The target is a bacterial protein containing a polymerase beta nucleotidyltransferase domain. Its sequence: MMPDKELIEKILSVMDNYPEIHIVILFGSAARNRLRPDSDIDIAVAGSRMFSSDQKYDMLLSLSEVLARDVDIVDLQAVAGPILQQALCEGLIIKKTSPPILAELIKKMWYNQADMMPYTRRILKARCKRFIHG

The site is largely helical, running from about Q85 to K125 and mixing hydrophobic and charged side chains. The starting design is a four-helix minibinder: MSIKEKLKKFIREYLQFDNPEEIVEVIDHFTKYELKIMMKRFRASRENTDPSDEKELELLDLIIEAMEEVLKEKEEEEKQ

Predicted starting complex, target first:
Amino acid sequence: MMPDKELIEKILSVMDNYPEIHIVILFGSAARNRLRPDSDIDIAVAGSRMFSSDQKYDMLLSLSEVLARDVDIVDLQAVAGPILQQALCEGLIIKKTSPPILAELIKKMWYNQADMMPYTRRILKARCKRFIHG
Amino acid sequence: MSIKEKLKKFIREYLQFDNPEEIVEVIDHFTKYELKIMMKRFRASRENTDPSDEKELELLDLIIEAMEEVLKEKEEEEKQ
């Protein structure tokens, strides 16, 4: 089921104020249109490099105000492993103004998968199943 | 099975994600060197997979095969 169009439009209106952000991905319960009243909205962002704490905090405040809800912001340049995979594979890409940046993140995900220990993979699969089913 | 079909099957069945399209479409951005590195890593992962995990071994063989085919296509494009 697709997420609420109004939610996507609100997120993008905020992201227009941050031209250095080229990739925006909605993931988690909001991407599945299963947002509970007390759930945070999970938003992944990426530019050409990692964002500073000040940049993340500013985005967090802006998004939380517009969405009237707590937001978790993930910088895709700053994460690896399960979080990167979850965002790229389960998330809905709502902004992509730099395909090369997305490609580099996807290459990173492929490298992580190629090196993944069998135990780590089983944990990720269990998290994915719980996430999809509720 | 085409390269894209192999990639989608790997993503859906090994990674267990339903909509891999954006992931598949960026494969053309991989350089020959990057493909060789990923293939080496997937081969190592295959060697470390329990032999009784037949489905996982099949899927790892599938991704290695798909990346070999992409690499072969890139090598043919660069002939002088």

All structures and binding effects here, however plausible, are computed rather than measured. Each mutant is made from and compared with the template, the best design so far. The binder has 80 residues, so higher numbers always belong to the target.

## F30V

Would F30V make the binder better?

Prediction: Probably not; it looks worse. In the template, loop residue F30 lies against target K107 and W110. With valine, the complex cannot be modelled reliably, so its contacts are unknown. The small side chain may be unable to replace the ring's broad surface.

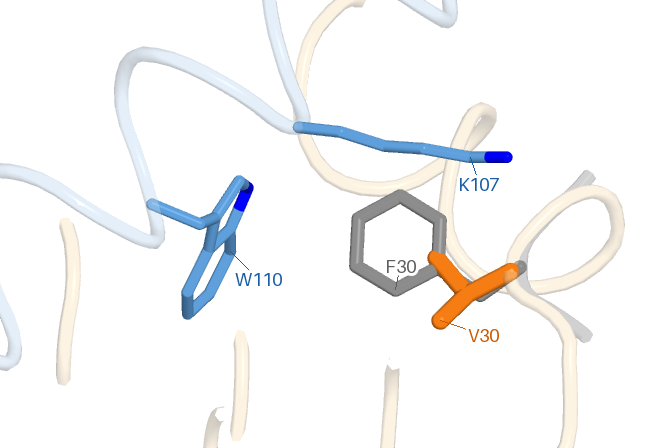
F30V beside target K107 and W110, with the old side chain gray, the new one orange and target residues blue. Dashes in these pictures mark polar contacts in a single prediction; the description keeps to bonds found in a majority of the models.

## F17W+I23A+H29Y

Is F17W+I23A+H29Y a help, a hindrance, or neither?

Prediction: Neither, really. In the loop, W17 keeps target C89 and trades Q85 and E90 for L88, I106 and M109, which I23 used to cover. On helix 2, A23 only grazes I106, while Y29 adds P100 and A103. Gains and losses may cancel, and the template stays.

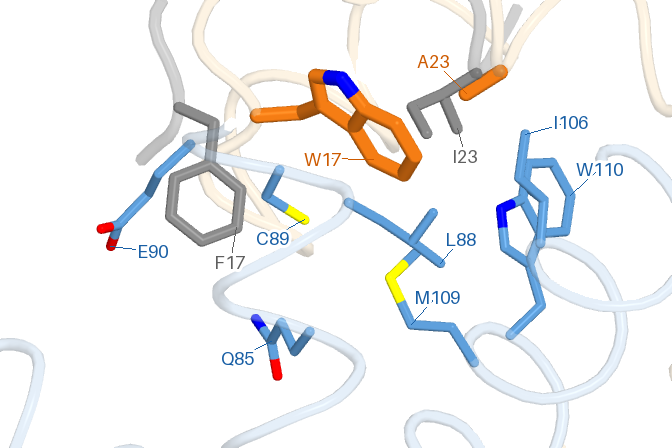
F17W and I23A near target L88, C89, I106, M109 and W110.

## V26P

Is the V26P mutant predicted to be the better binder?

Prediction: No, it is comparable, and the template stays. Proline touches target A103 and I106 just as valine does. Although proline often disrupts helices, this spot in helix 2 seems to tolerate it.

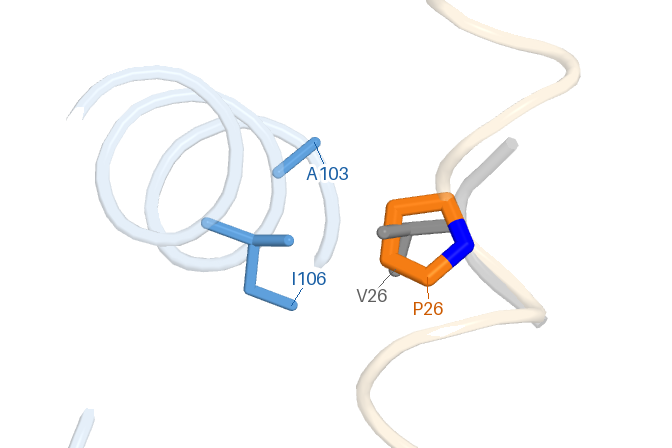
V26P beside target A103 and I106.

## L15A

Does L15A leave the binder worse than the template?

Prediction: No, it binds better and becomes the template. Helix 1 gives up the contact between L15 and target Q113, and the pose shifts. Binder D18 and N19 now hydrogen-bond to the target backbone at L88, C89 and G91, while F10 and I11 leave W110. Removing bulk may let the loop settle closer.

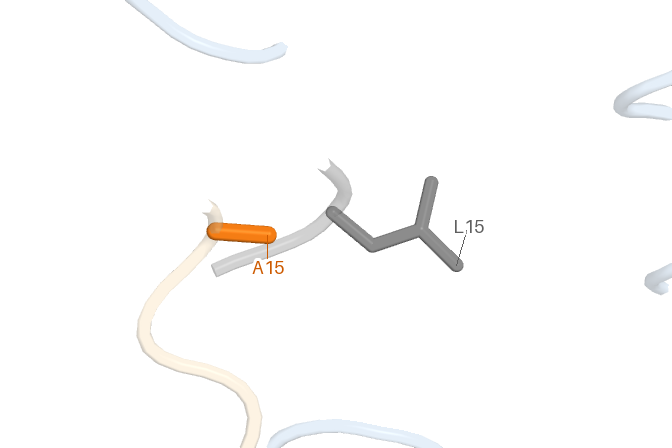
L15A, with the old binder laid onto the new pose and no target residue near enough to draw.

## I23A+I37N

Would I23A+I37N improve the binder?

Prediction: Probably not; it looks worse. I23 fills a hydrophobic patch of target L88, C89, I106, M109 and W110, which alanine scarcely reaches. The pose shifts and binder N19 loses its hydrogen bonds. N37, on helix 3, only brushes Y111, where isoleucine had no lasting contact. Emptying the patch is the likelier cause, though neither edit is isolated.

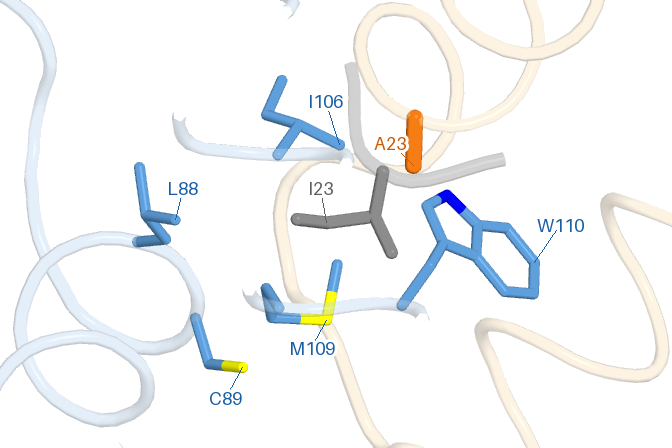
I23A at target L88, C89, I106, M109 and W110.

## V26A+H29Y+E34D

What is the verdict on V26A+H29Y+E34D: help, hindrance, or neither?

Prediction: A help, and all three edits carry forward. A26 keeps target A103 and I106 but loses K107. Y29 rests on P100 and A103, whereas histidine only skimmed K107. On helix 3, the shorter D34 preserves the salt bridge to K107 and hydrogen bond to Y111, and now also nestles against K107. No single edit can take the credit.

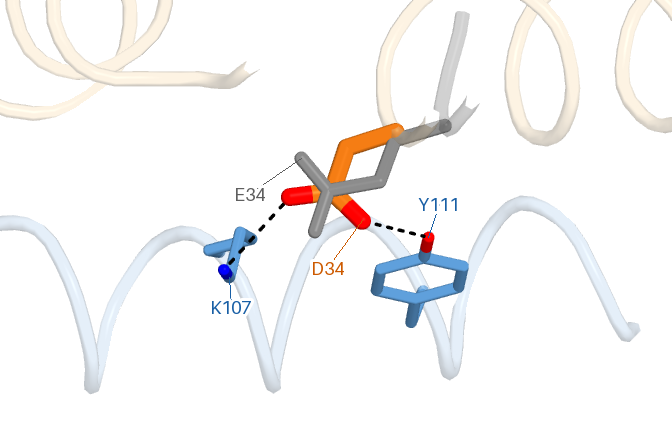
E34D beside target K107 and Y111.

## F17W+F42W

Is F17W+F42W predicted to bind better?

Prediction: Yes, and it becomes the template. W17 keeps target C89 and exchanges L124 and A126 for I123. On helix 3, W42 retains W110, Q113 and A114 and extends to R121, which also forms a salt bridge with binder E56. The larger rings may fill the interface better, but their shares are unknown.

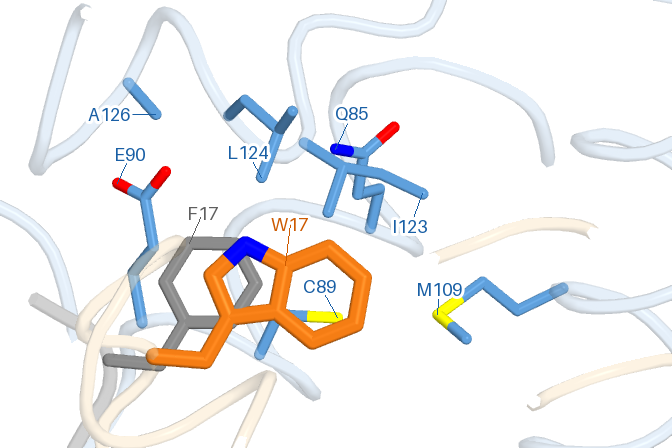
F17W near target C89, I123, L124 and A126.

## S45A

Is the binder worse after S45A?

Prediction: Yes, it binds worse. S45, on helix 3, hydrogen-bonds to target R121. Alanine lacks the hydroxyl and makes only a faint contact with A114, so the lost bond may matter in this template.

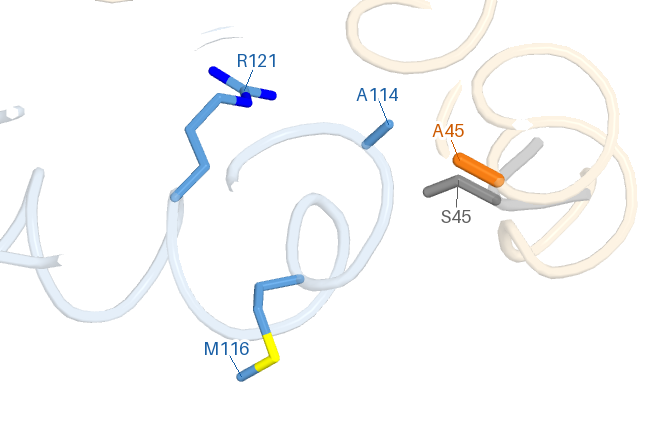
S45A near target A114 and R121.

## S45K+M67K

Would S45K+M67K make a better binder?

Prediction: Probably not; it looks worse. K45 touches target M117 instead of bonding to R121, and K67, on helix 4, meets W110 as methionine did. The pose shifts, breaking the salt bridges from binder R41 to D115 and binder E56 to R121. Positive charge near an arginine, or against a hydrophobic ring, could be responsible.

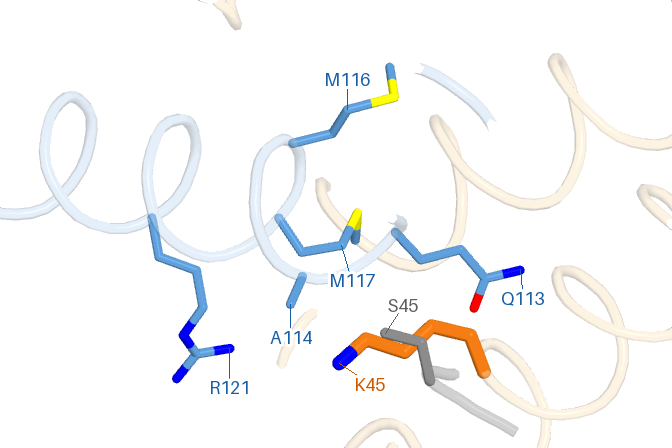
S45K near target M117 and R121.

## T49W

Does T49W help, hinder, or do neither?

Prediction: It hinders. Loop residue T49 lightly touches target P118 and R121, while tryptophan presses against both and M117. However, binder S45 loses its bond to R121 and M67 leaves W110. The added bulk seems to cost more nearby than it gains.

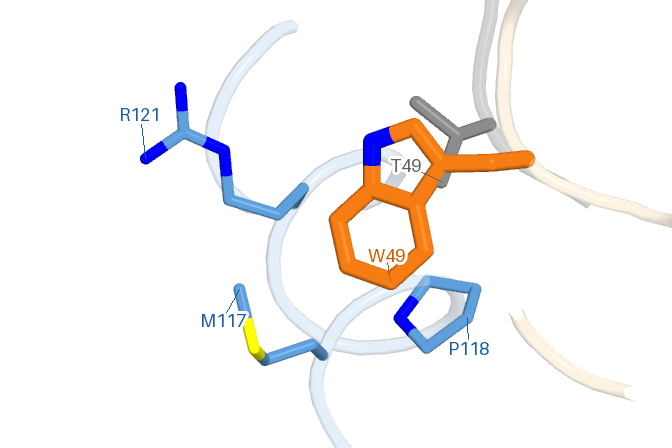
T49W beside target M117, P118 and R121.

## D34E+M38A

Is D34E+M38A predicted to be the better binder?

Prediction: No, it is worse. E34 keeps the salt bridge to target K107 but loses Y111. One turn along helix 3, A38 still touches Y111 but falls short of W110, which methionine reached. The pose shifts and binder S45 releases R121. Either edit could loosen the hold on these aromatic residues.

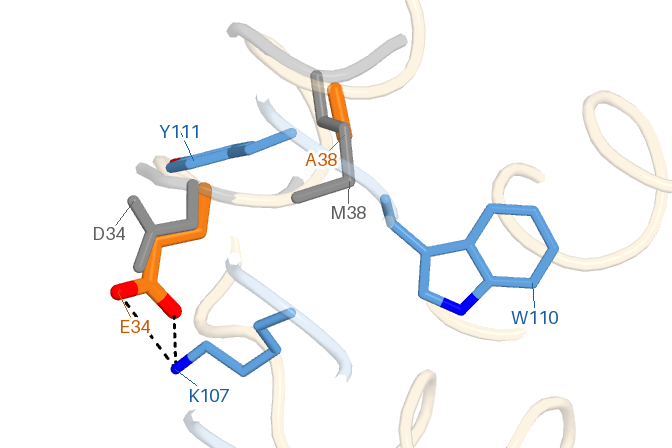
D34E and M38A beside target K107, W110 and Y111.

## Y14K+W42F

Does Y14K+W42F bind worse than the template?

Prediction: No, about the same, so the template stays. On helix 1, Y14 only grazes target L124, and lysine makes no lasting contact. F42 loses R121 but keeps W110, Q113 and A114, while binder D53 gains a salt bridge to K125. Either aromatic ring seems workable at position 42.

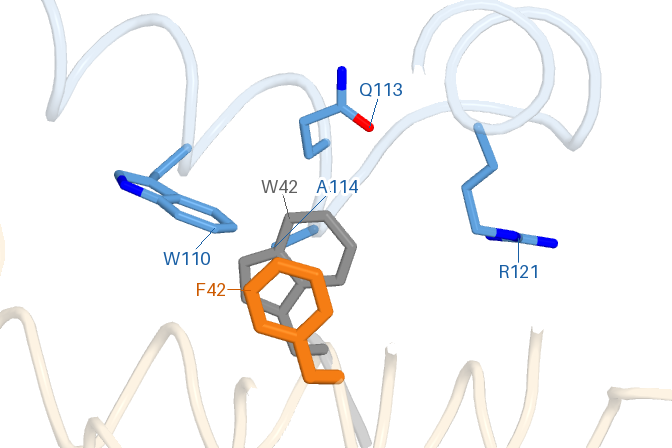
W42F beside target W110, Q113, A114 and R121.

## L59F

Would L59F improve the binder?

Prediction: Probably not; it looks unchanged, and is not kept. L59, on helix 4, lies against target I123 and L124, whereas phenylalanine has no consistent partner on the target. Those contacts appear dispensable.

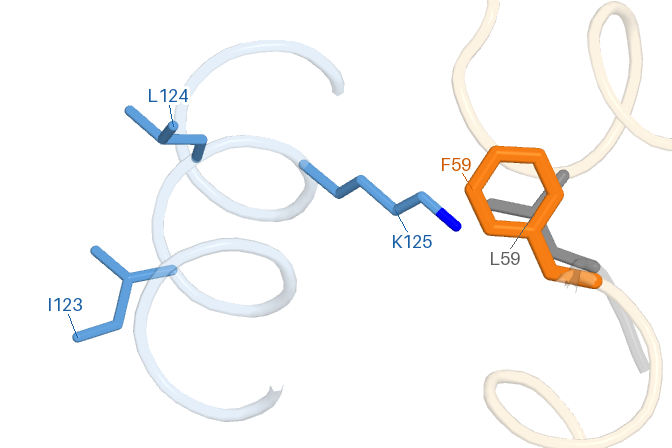
L59F near target I123, L124 and K125.

## M38L

Is M38L a help, a hindrance, or neither?

Prediction: A help, giving a new template. Leucine touches target W110 and Y111, as methionine did. Binder W42 gains a hydrogen bond to the backbone of W110, and Y29 reaches P99. Both contacts also appear in poorer mutants, so the gain may instead reflect a snugger fit of the branched, less flexible leucine.

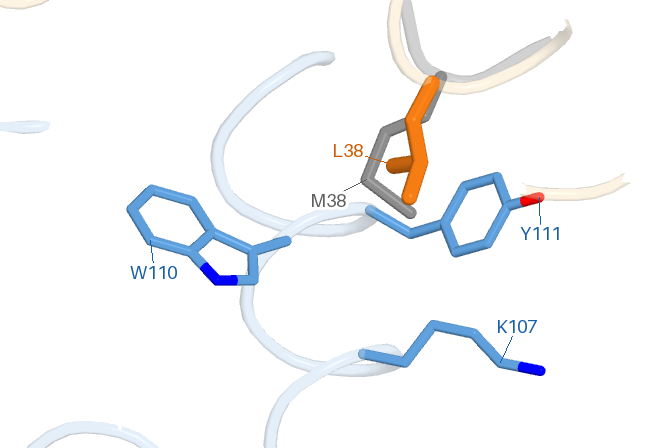
M38L beside target K107, W110 and Y111.

## E13M+L38A

Is E13M+L38A predicted to improve binding?

Prediction: No, it is worse. Position 13, on helix 1, makes no lasting target contact with either side chain. A38 again keeps target Y111 but loses W110, and binder D34 no longer rests against Y111. Shortening residue 38 is the likelier cause, although it is not tested alone.

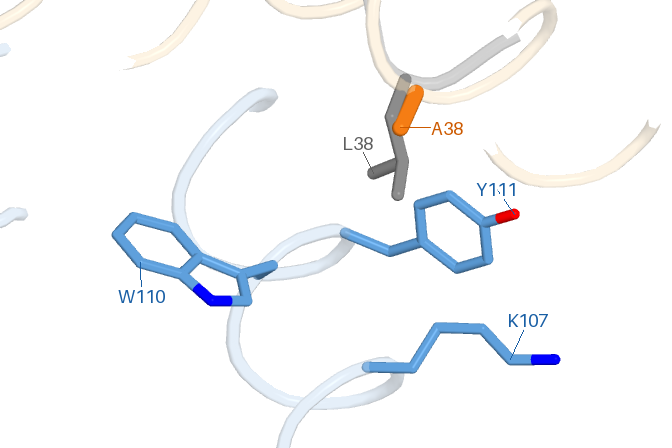
L38A beside target K107, W110 and Y111.

## S45A+L59F

Is the binder worse after S45A+L59F?

Prediction: No, it binds better, and both edits are kept. A45 again gives up the bond to target R121, and F59 loses L124. Elsewhere, binder I11 gains W110, Y14 gains R122 and W17 gains Q113, while I23 loses L88 and I106.

Separately, S45A looked worse and L59F neutral, but in a template without L38. The local contacts do not explain the reversal; the edits may work together or depend on that changed background.

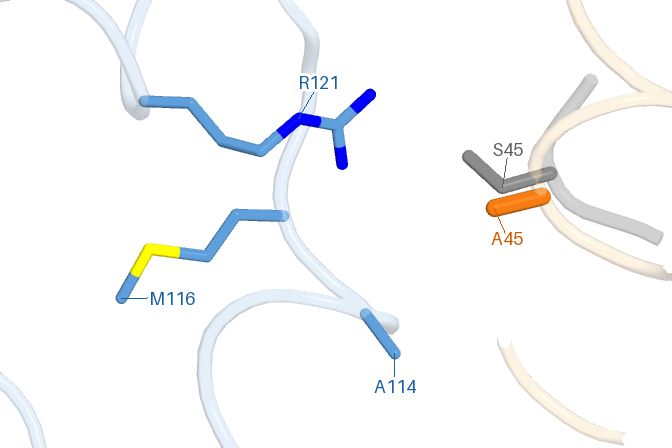
S45A near target A114 and R121.

## What this target wants

The best design carries L15A+F17W+V26A+H29Y+E34D+M38L+F42W+S45A+L59F. It is predicted to bind far better than the start, with a confidently modelled interface. Its sequence: MSIKEKLKKFIREYAQWDNPEEIVEAIDYFTKYDLKILMKRWRAARENTDPSDEKELEFLDLIIEAMEEVLKEKEEEEKQ

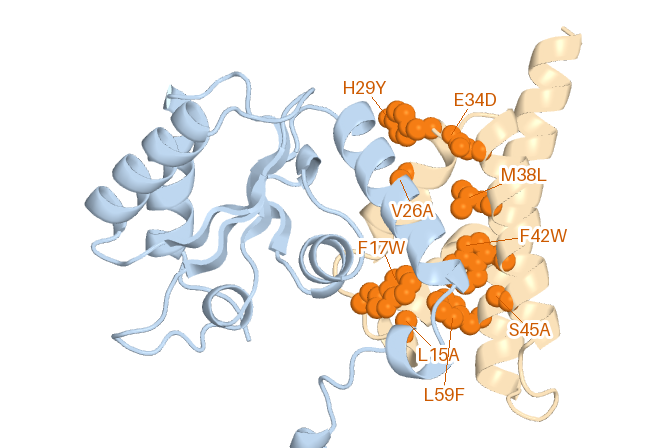
The final complex, with the target pale blue, the binder pale orange and side chains changed from the start as orange spheres.

The predictions favor surrounding target W110 and Y111 with substantial hydrophobic side chains: isoleucine at binder position 23, phenylalanine at 30, leucine at 38 and an aromatic ring at 42. Binder I11, W17, I63 and M67 also meet W110. Tyrosine at 29 covers target P99, P100 and A103, while position 26 accepts several compact residues.

They also favor alanine at binder position 15, which seems to let D18 and N19 bond to the target backbone. Around the hydrophobic centre, the best design pairs opposite charges: binder D18 with target R32 and K125, E22 with K96, D34 with K107, R41 with D115 and E56 with R121.

The predictions disfavor valine at 30 and tryptophan at 49. Combinations containing alanine at 38, or lysines at 45 and 67, also look worse, and alanine at 23 never features in an improvement. Position 45 depends on context, so an edit there is best judged again when the template changes.